The target is a bacterial type II toxin-antitoxin system RelE/ParE family toxin.

Target sequence: MDAEPPKLQARFYRTARGNEPVREWLKSFPKKDKKRIGEDISTIQFGWPVGYPTCRPLAHGIWEARTHLDDVIAQVYFFVAGDTMYLLHGIIKKTQETPKAAIDLARSRKQEIESELAKLRKRLGDKA

Starting nanobody binder, numbered sequentially along its chain: EVQLVESGGGLVQAGGSLRLSCVASGIDDDGFWLAWYRQPPGNERDWVATIFDERIYYADSVKGRFTVSRDNAKNTLYLQMNSLEPEDTATYYCWDWLDDIWGQGTLVTVSS

Backbone model:
């Protein structure tokens, strides 16, 4: 059975300077770990919405994707707008639940992307 | 450094077939996060198909007509295109999602 078409595009948060911290974070892993994280990202892209155990919702429209690596858990924060999931921040969980600092950073990056999307919508509307 | 080179495009009659190739060099991984996109004349790039390791996904417009395969020994991704229609006319691009690297594209023209 062929796979369904993707429900979501996956895009990385990009700083004003053009850096993509989540892409660089993901590239820093060994091949085995990158594959596991990538498989969970693809599951979300092609099967959204996705819940426990892969994803859980957090406050402010942020979602957490969890990938079990051998001894640790990789956590990727994202949000969905339209047909796109935006990858906001990635961490390795060593001891505790998601730290406040990581969620705050993901929220700040989400707000940046939302502002950029609103500007694009206004520009396209102005050209009507 | 990562480079992707597409080939195999050309002129073909409607109903015909072509096989496109994307040769990847400099990839540290096996290139398991690759995709085919196409850009019809005067339009934006459209997603065609994606390969994530062993998983392959197709756009509805090409499902059943196009097949992706991979030759890991040659670091090559293939797009077999059958039952081509004039609407398939486009420049076809290979893309490495993780490295954000695009090939330069190969033109496919399907005449009626």
């Amino acid at each position: 059975m062929d796979a369904e078409p993707p429900k979501l595009q996956a895009r990385f948060y990009r700083t004003a300077r053009g850096n993509e911290p989540v892409r660089e974070w993901l590239k820093s892993f060994p091949k085995k770990d990158k594959k596991r994280i990538g498989e969970d990202i693809s599951t979300i892209q092609f099967g959204w919405p996705v819940g426990y155990p892969t994803c859980r919702p957090l406050a402010h429209g942020i979602w957490e994707a969890r990938t079990h690596l051998d001894d640790v858990i990789a956590q990727v924060y994202f949000f969905v707008a339209g047909d796109t999931m935006y990858l906001l921040h990635g961490i390795i969980k060593k001891t505790q639940e998601t730290p406040k600092a990581a969620i705050d950073l993901a929220r700040s990056r989400k707000q940046e992307i939302e502002s950029e999307l609103a500007k694009l919508r206004k520009r396209l509307g102005d050209k009507a | 450094e990562v480079q992707l080179v597409e080939s195999g495009g050309g002129l073909v009659q409607a109903g015909g077939s072509l096989r496109l190739s994307c040769v990847a060099s400099g990839i540290d991984d096996d290139g398991f996060w690759l995709a085919w996109y196409r850009q019809p004349p005067g339009n934006e790039r459209d997603w065609v198909a994606t390969i994530f390791d062993e998983r392959i996904y197709y756009a509805d417009s090409v499902k059943g007509r196009f097949t992706v395969s991979r030759d890991n020994a040659k670091n090559t991704l293939y797009l077999q295109m059958n039952s081509l229609e004039p609407e398939d006319t486009a420049t076809y691009y290979c893309w490495d999602w993780l490295d954000d690297i695009w090939g330069q594209g190969t033109l496919v023209t399907v005449s009626s």

All structures and binding effects here are computed, not measured, and may be mistaken.

What happens with arginine in place of the binder's Asp53, which forms a salt bridge with target Lys35 but lies near the like-charged Glu39? The design ranks far lower than the starting sequence, which remains the reference, the best design so far and the basis for the next. No reliable bound pose is predicted. Reversing the charge probably turns attraction to Lys35 into repulsion, outweighing any relief near Glu39.

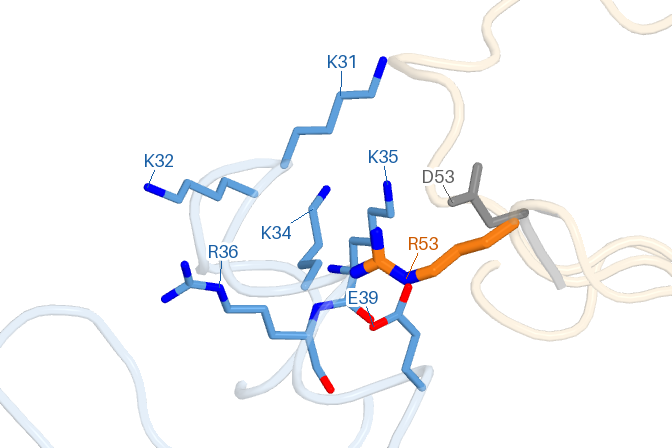
Arginine (orange) in place of Asp53 (gray), overlaid on the reference pose, with target Lys35, Arg36 and Glu39 in blue. In every panel, a dashed line is a polar contact in that particular model; some don't hold up in repeat predictions, and the text doesn't count them.

How does leucine fare in place of Phe32, a CDR1 residue resting against target Lys35? It ranks higher, and this design becomes the reference. Leu32 makes no consistent contact with the target in this model, so the contacts do not explain the gain.

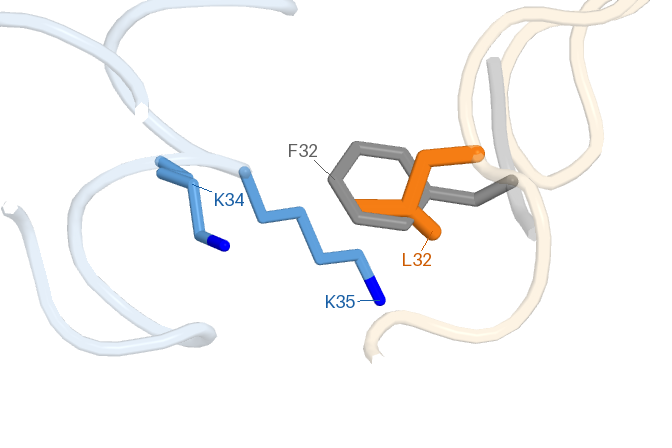
Leucine in place of Phe32, beside target Lys34 and Lys35.

What about histidine in place of Phe52, whose ring in CDR2 lies across target Lys35, Gly38 and Glu39? The calculation strongly disfavors it. His52 touches target Gly38 and Ser42, and the salt bridge from binder Asp29 to target Lys34 disappears. Glycine leaves the helix surface exposed, and a nonpolar side chain may cover that spot better than a polar ring.

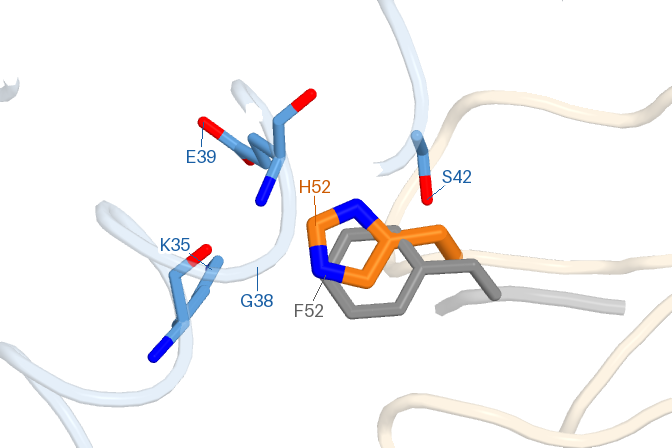
Histidine in place of Phe52, with target Lys35, Gly38, Glu39 and Ser42.

Binder Asp29 pairs with target Lys34, and binder Asp100 with target Arg23, close to the acidic Glu20. What follows from tyrosine in place of Asp29 and leucine in place of Asp100? The design is far inferior by the score, and its position on the target is uncertain. Giving up both salt bridges is a plausible cause, though neither replacement is tested alone.

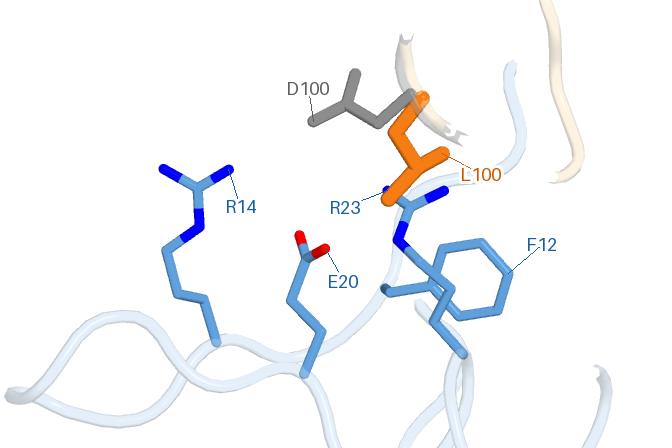
Leucine in place of Asp100, overlaid on the reference pose near target Glu20 and Arg23.

In CDR2, Phe52 covers target Gly38, while binder Arg55 hydrogen-bonds to target Ser42, Thr43 and the backbone of Glu39. How do tryptophan in place of Phe52 and serine in place of Arg55 compare? Together they rank far lower, and no dependable complex emerges. Tryptophan may be too bulky against the helix, and serine is probably too short to reach arginine's partners.

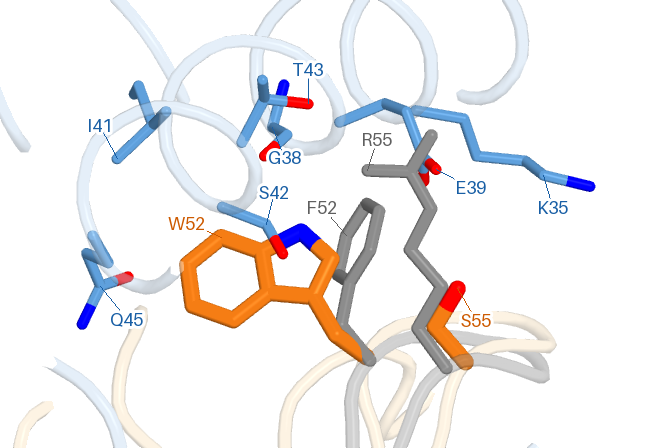
Tryptophan in place of Phe52 and serine in place of Arg55, with target Gly38, Glu39, Ser42 and Thr43.

Leu98 in CDR3 nestles against target Leu26, Lys27 and Lys34, and its backbone hydrogen-bonds to Arg23. What does glutamate in place of Leu98 do? It is heavily disfavored by the calculation, which cannot place the binder with confidence. Despite the positive charges nearby, this site seems to need nonpolar contact with Leu26 and the hydrocarbon stems of the lysines.

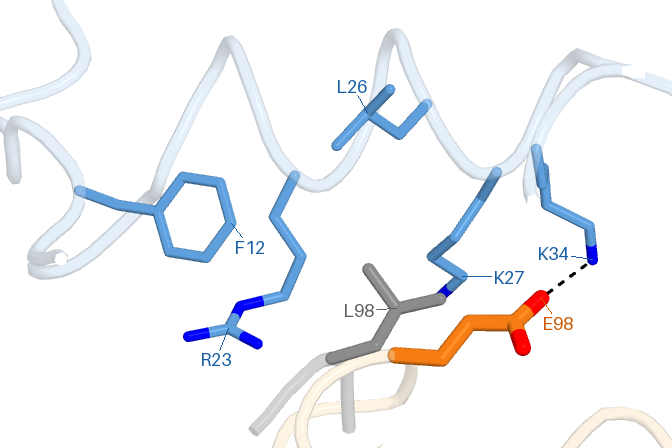
Glutamate in place of Leu98, among target Arg23, Leu26, Lys27 and Lys34.

And serine in place of Asp29, the partner of target Lys34, along with tyrosine in place of Leu98, the neighbor of target Leu26? This design ranks far below the reference and has no trustworthy pose. Serine cannot keep the salt bridge, and tyrosine may fit poorly in leucine's space; either could account for the drop.

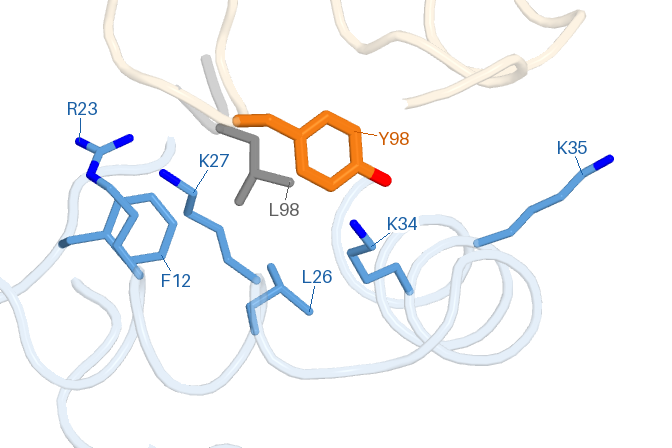
Tyrosine in place of Leu98, overlaid on the reference pose near target Leu26, Lys27 and Lys34.

Binder Phe52 and Arg55 meet the target around Glu39, and binder Leu98 meets it around Leu26. What comes of glutamine in place of Phe52, serine in place of Arg55 and aspartate in place of Leu98? By the score, the result is much inferior. The binding arrangement is unresolved, perhaps because nonpolar packing and arginine's hydrogen bonds are removed at once.

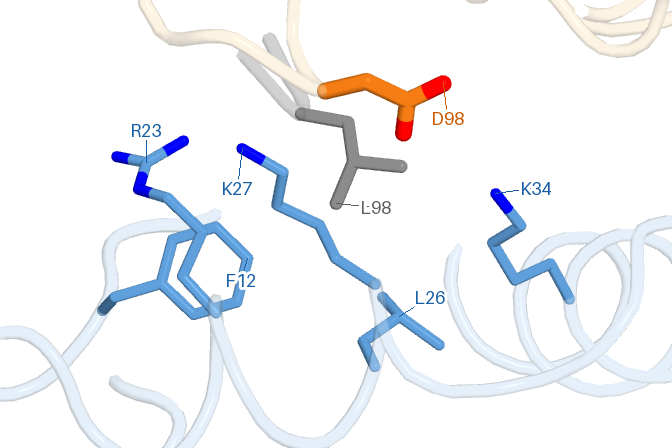
Aspartate in place of Leu98, overlaid on the reference pose near target Arg23, Leu26 and Lys27.

In CDR3, Asp99 forms a salt bridge with target Lys27, and Asp100 forms one with target Arg23, near Glu20. What is the effect of asparagine in place of both Asp99 and Asp100? The calculation favors the pair, which joins Leu32 in the new reference. Asn99 only grazes Arg23 and Lys27, while Asn100 still leans on Arg23. Easing repulsion from Glu20, or the cost of drawing charges out of water, may outweigh the lost salt bridges.

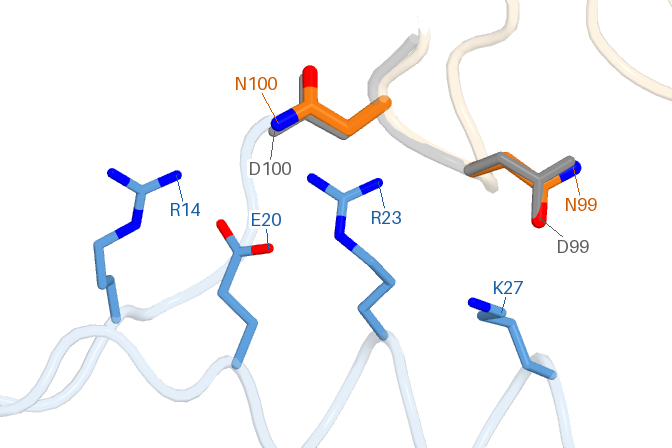
Asparagine in place of Asp99 and Asp100, with target Glu20, Arg23 and Lys27.

The binder's Trp33 touches target Lys34 and Gly38, its Tyr57 touches Phe46, and its Asn100 touches Arg23. Where does a design land with tyrosine in place of Trp33, methionine in place of Tyr57 and aspartate in place of Asn100? It ranks far lower, without a convincing complex. Losing the aromatic ring beside Phe46 or restoring a charge near target Glu20 could contribute, but the effects cannot be separated.

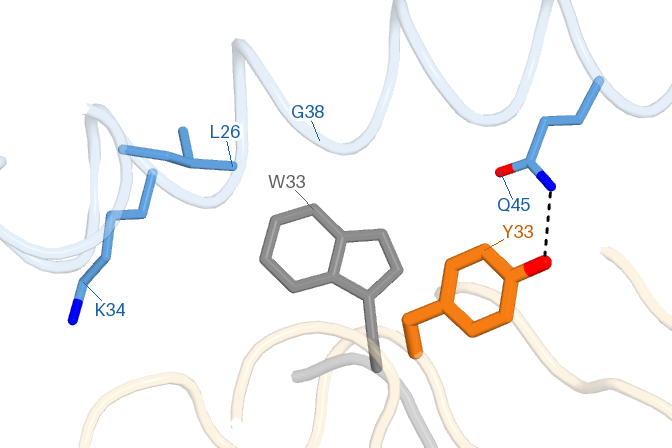
Tyrosine in place of Trp33, with target Leu26, Lys34, Gly38 and Gln45.

What about serine in place of Leu32, which in the current reference lies against target Lys35? The replacement is strongly disfavored. Ser32 scarcely reaches Lys35; binder Asp30 gains a salt bridge to that lysine, while binder Asp60 loses one to target Lys7. Position 32 appears to need nonpolar bulk, whether to cover the lysine's stem or to shape CDR1.

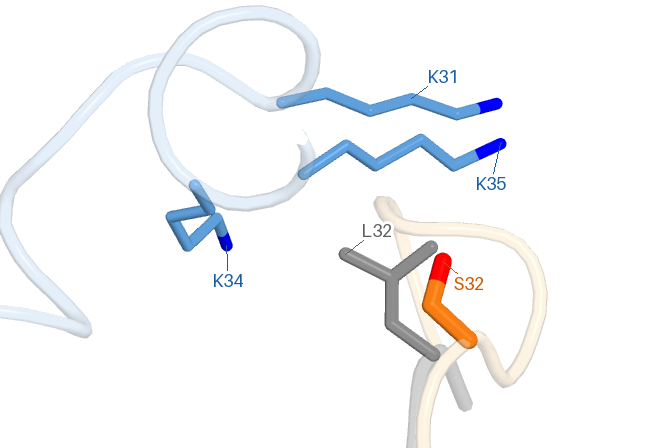
Serine in place of Leu32, near target Lys31, Lys34 and Lys35.

How does phenylalanine do in place of Tyr57, whose ring sits against target Phe46? It ranks lower. The ring still meets Phe46, but binder Trp47, Thr50 and Phe52 lose their contacts with target Lys7, Phe46 and Lys35, respectively. The tyrosine hydroxyl may help set how this side of the binder seats itself.

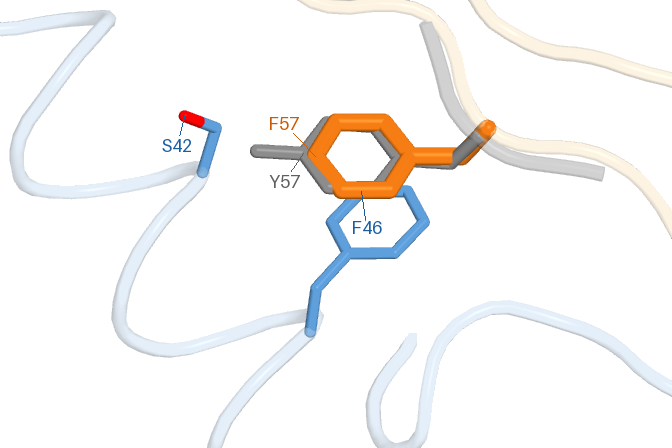
Phenylalanine in place of Tyr57, beside target Ser42 and Phe46.

The binder's Asp30 just brushes target Lys31, its Phe52 spans the helix from Lys35 to Ser42, and its Tyr57 meets Phe46. What results from glutamate in place of Asp30, serine in place of Phe52 and methionine in place of Tyr57? The combination is far inferior by the score, and the model finds no secure placement. Removing both aromatic rings from CDR2 seems a likelier cause than lengthening a marginal acidic side chain.

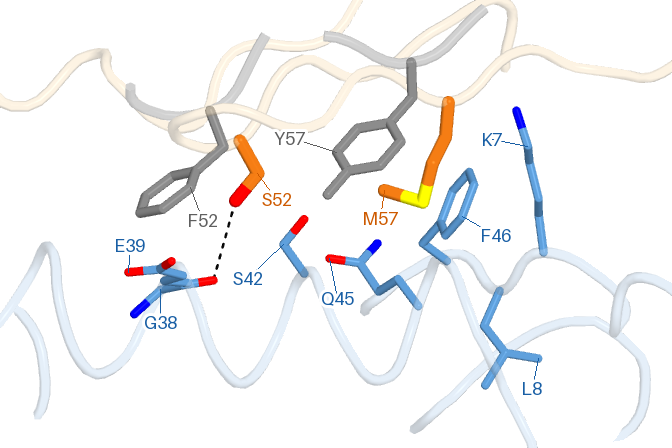
Serine in place of Phe52 and methionine in place of Tyr57, with target Gly38, Glu39, Ser42 and Phe46.

The binder's Thr50 contacts target Phe46, its Phe52 covers Gly38, and its Leu98 rests on Leu26 and Lys27. What if it has isoleucine in place of Thr50 and aspartate in place of both Phe52 and Leu98? The calculation disfavors this by a wide margin and leaves the pose in doubt. Carboxylates at two packing sites are probably costly, and the isoleucine's own effect is unknown.

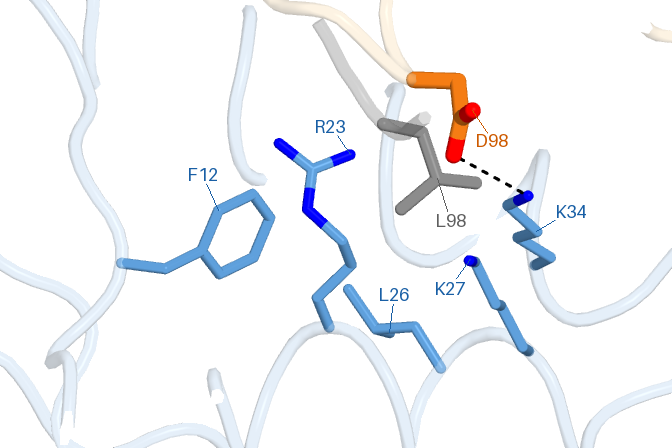
Aspartate in place of Leu98, with target Arg23, Leu26, Lys27 and Lys34.

What changes with leucine in place of Arg55, the hydrogen-bond partner of target Ser42, Thr43 and the Glu39 backbone? The design is inferior by the score. Leu55 makes only glancing contact with Ser42. This polar patch likely rewards a long side chain that donates hydrogen bonds, which leucine's cannot do.

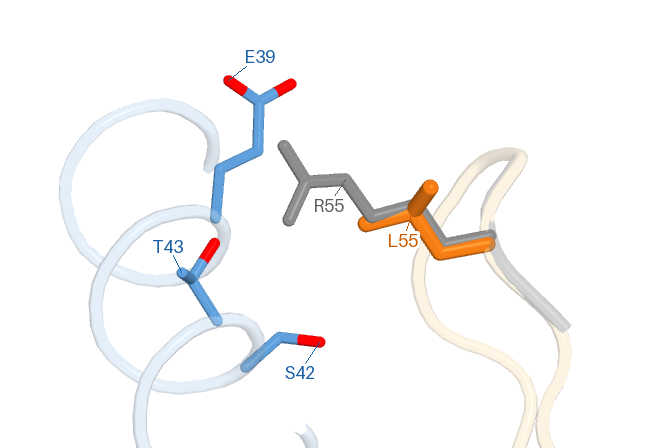
Leucine in place of Arg55, near target Glu39, Ser42 and Thr43.

Along one target helix, the binder's Leu32 touches Lys35, its Trp33 touches Lys34 and Gly38, and its Phe52 stretches from Lys35 to Ser42. How does a design fare with phenylalanine in place of Leu32, tyrosine in place of Trp33 and valine in place of Phe52? It is superior by the score and becomes the reference. Phe32 now covers target Lys34, Lys35 and Gly38, Tyr33 hydrogen-bonds to target Gln45, and Val52 sits against target Glu39 and Ser42. Binder Asp29 gains contact with target Lys31, binder Asp30 pairs with target Lys27, and binder Tyr57 takes over from Arg55 in bonding to Ser42.

The replacements may work as a set, with the ring at 32 covering surface that the smaller residues at 33 and 52 vacate. That would help explain why leucine outranks phenylalanine at 32 when Trp33 and Phe52 are present.

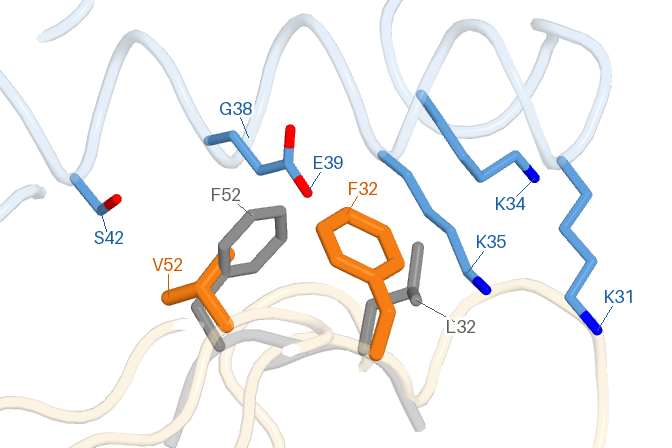
Valine in place of Phe52 and phenylalanine in place of Leu32, with target Lys34, Lys35, Gly38, Glu39 and Ser42.

Binder Asp30 now forms salt bridges with target Lys27 and Lys34, and binder Tyr33 bonds to target Gln45. What about asparagine in place of Asp30 and leucine in place of Tyr33? The design ranks far lower, with no well-defined complex. These side chains cannot keep the salt bridges or the Gln45 hydrogen bond, and either loss could be responsible.

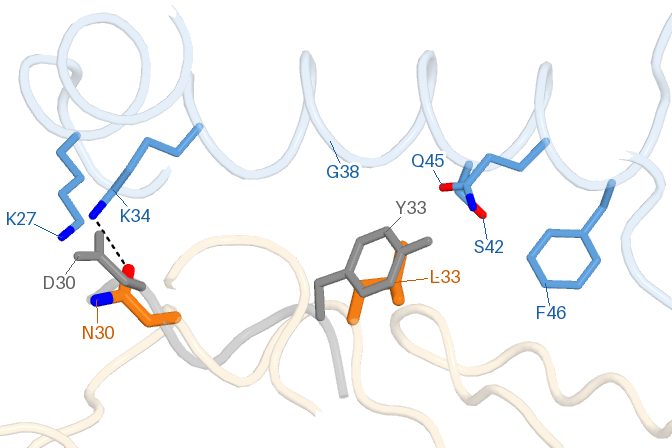
Asparagine in place of Asp30 and leucine in place of Tyr33, with target Lys27, Lys34 and Gln45.

Binder Val52 lies against target Glu39 and Ser42, and binder Asp53 pairs with target Lys35. What do asparagine in place of Val52 and glutamine in place of Asp53 bring? They are strongly disfavored by the calculation, so the reference stands. No credible pose is found, plausibly because a nonpolar contact turns polar just as the charge facing Lys35 is removed.

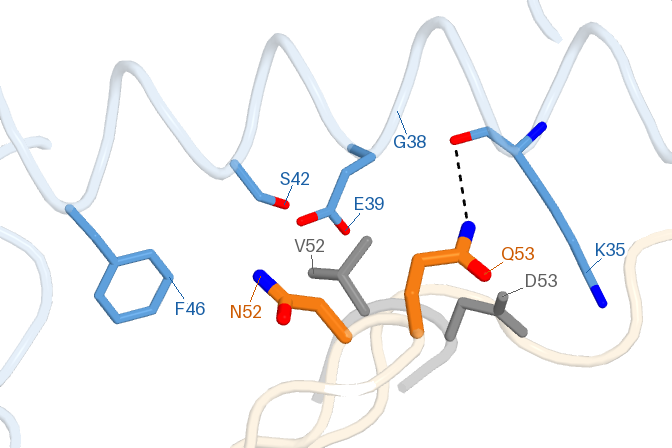
Asparagine in place of Val52 and glutamine in place of Asp53, with target Lys35, Glu39 and Ser42.

Which design is best overall? It has tyrosine in place of Trp33, valine in place of Phe52 and asparagine in place of both Asp99 and Asp100, with position 32 back at its original phenylalanine. It ranks far higher than the start, and its interface is predicted with confidence.

Final sequence: EVQLVESGGGLVQAGGSLRLSCVASGIDDDGFYLAWYRQPPGNERDWVATIVDERIYYADSVKGRFTVSRDNAKNTLYLQMNSLEPEDTATYYCWDWLNNIWGQGTLVTVSS

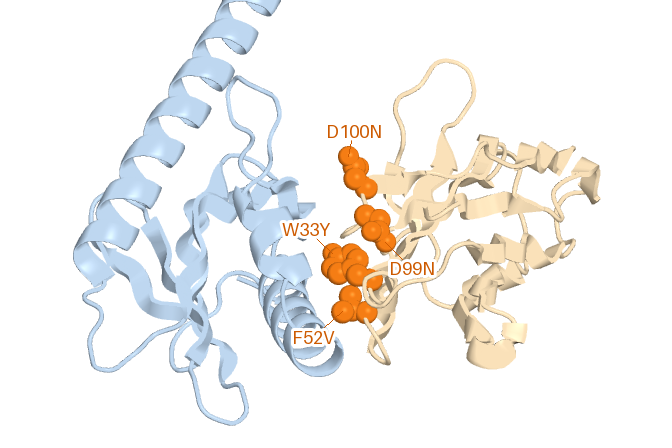
The final complex, with the target pale blue, the binder pale orange and the side chains that differ from the start as orange spheres.

What, then, does this target want from a binder? The predictions favor nonpolar packing bordered by well-placed polar groups. In CDR3, Trp97 lies against target Ala10, Phe12, Leu26, Ile41 and Leu87 and looks like the anchor, although no replacement tests it. Beside it, leucine is favored at 98, and neutral asparagines are preferred as a pair at 99 and 100.

Along the target helix from Lys34 to Phe46, the favored binder combination is Phe32, Tyr33 and a nonpolar Val52. Binder Arg55 supplies hydrogen bonds to target Glu39 and Thr43, while binder Tyr57 bonds to target Ser42 and joins binder Trp47 and Thr50 around Phe46. Aspartates at 29, 30 and 53 face the target's lysines, the latter two in salt bridges.

The predictions argue against arginine at 53, glutamate at 98, serine at 32 and histidine at 52, and less strongly against losing the hydrogen-bonding groups at 55 and 57. Other polar residues or tryptophan at 52, tyrosine or aspartate at 98, and neutral residues at 29, 30 or 53 also appear unfavorable, though that evidence comes only from combined replacements.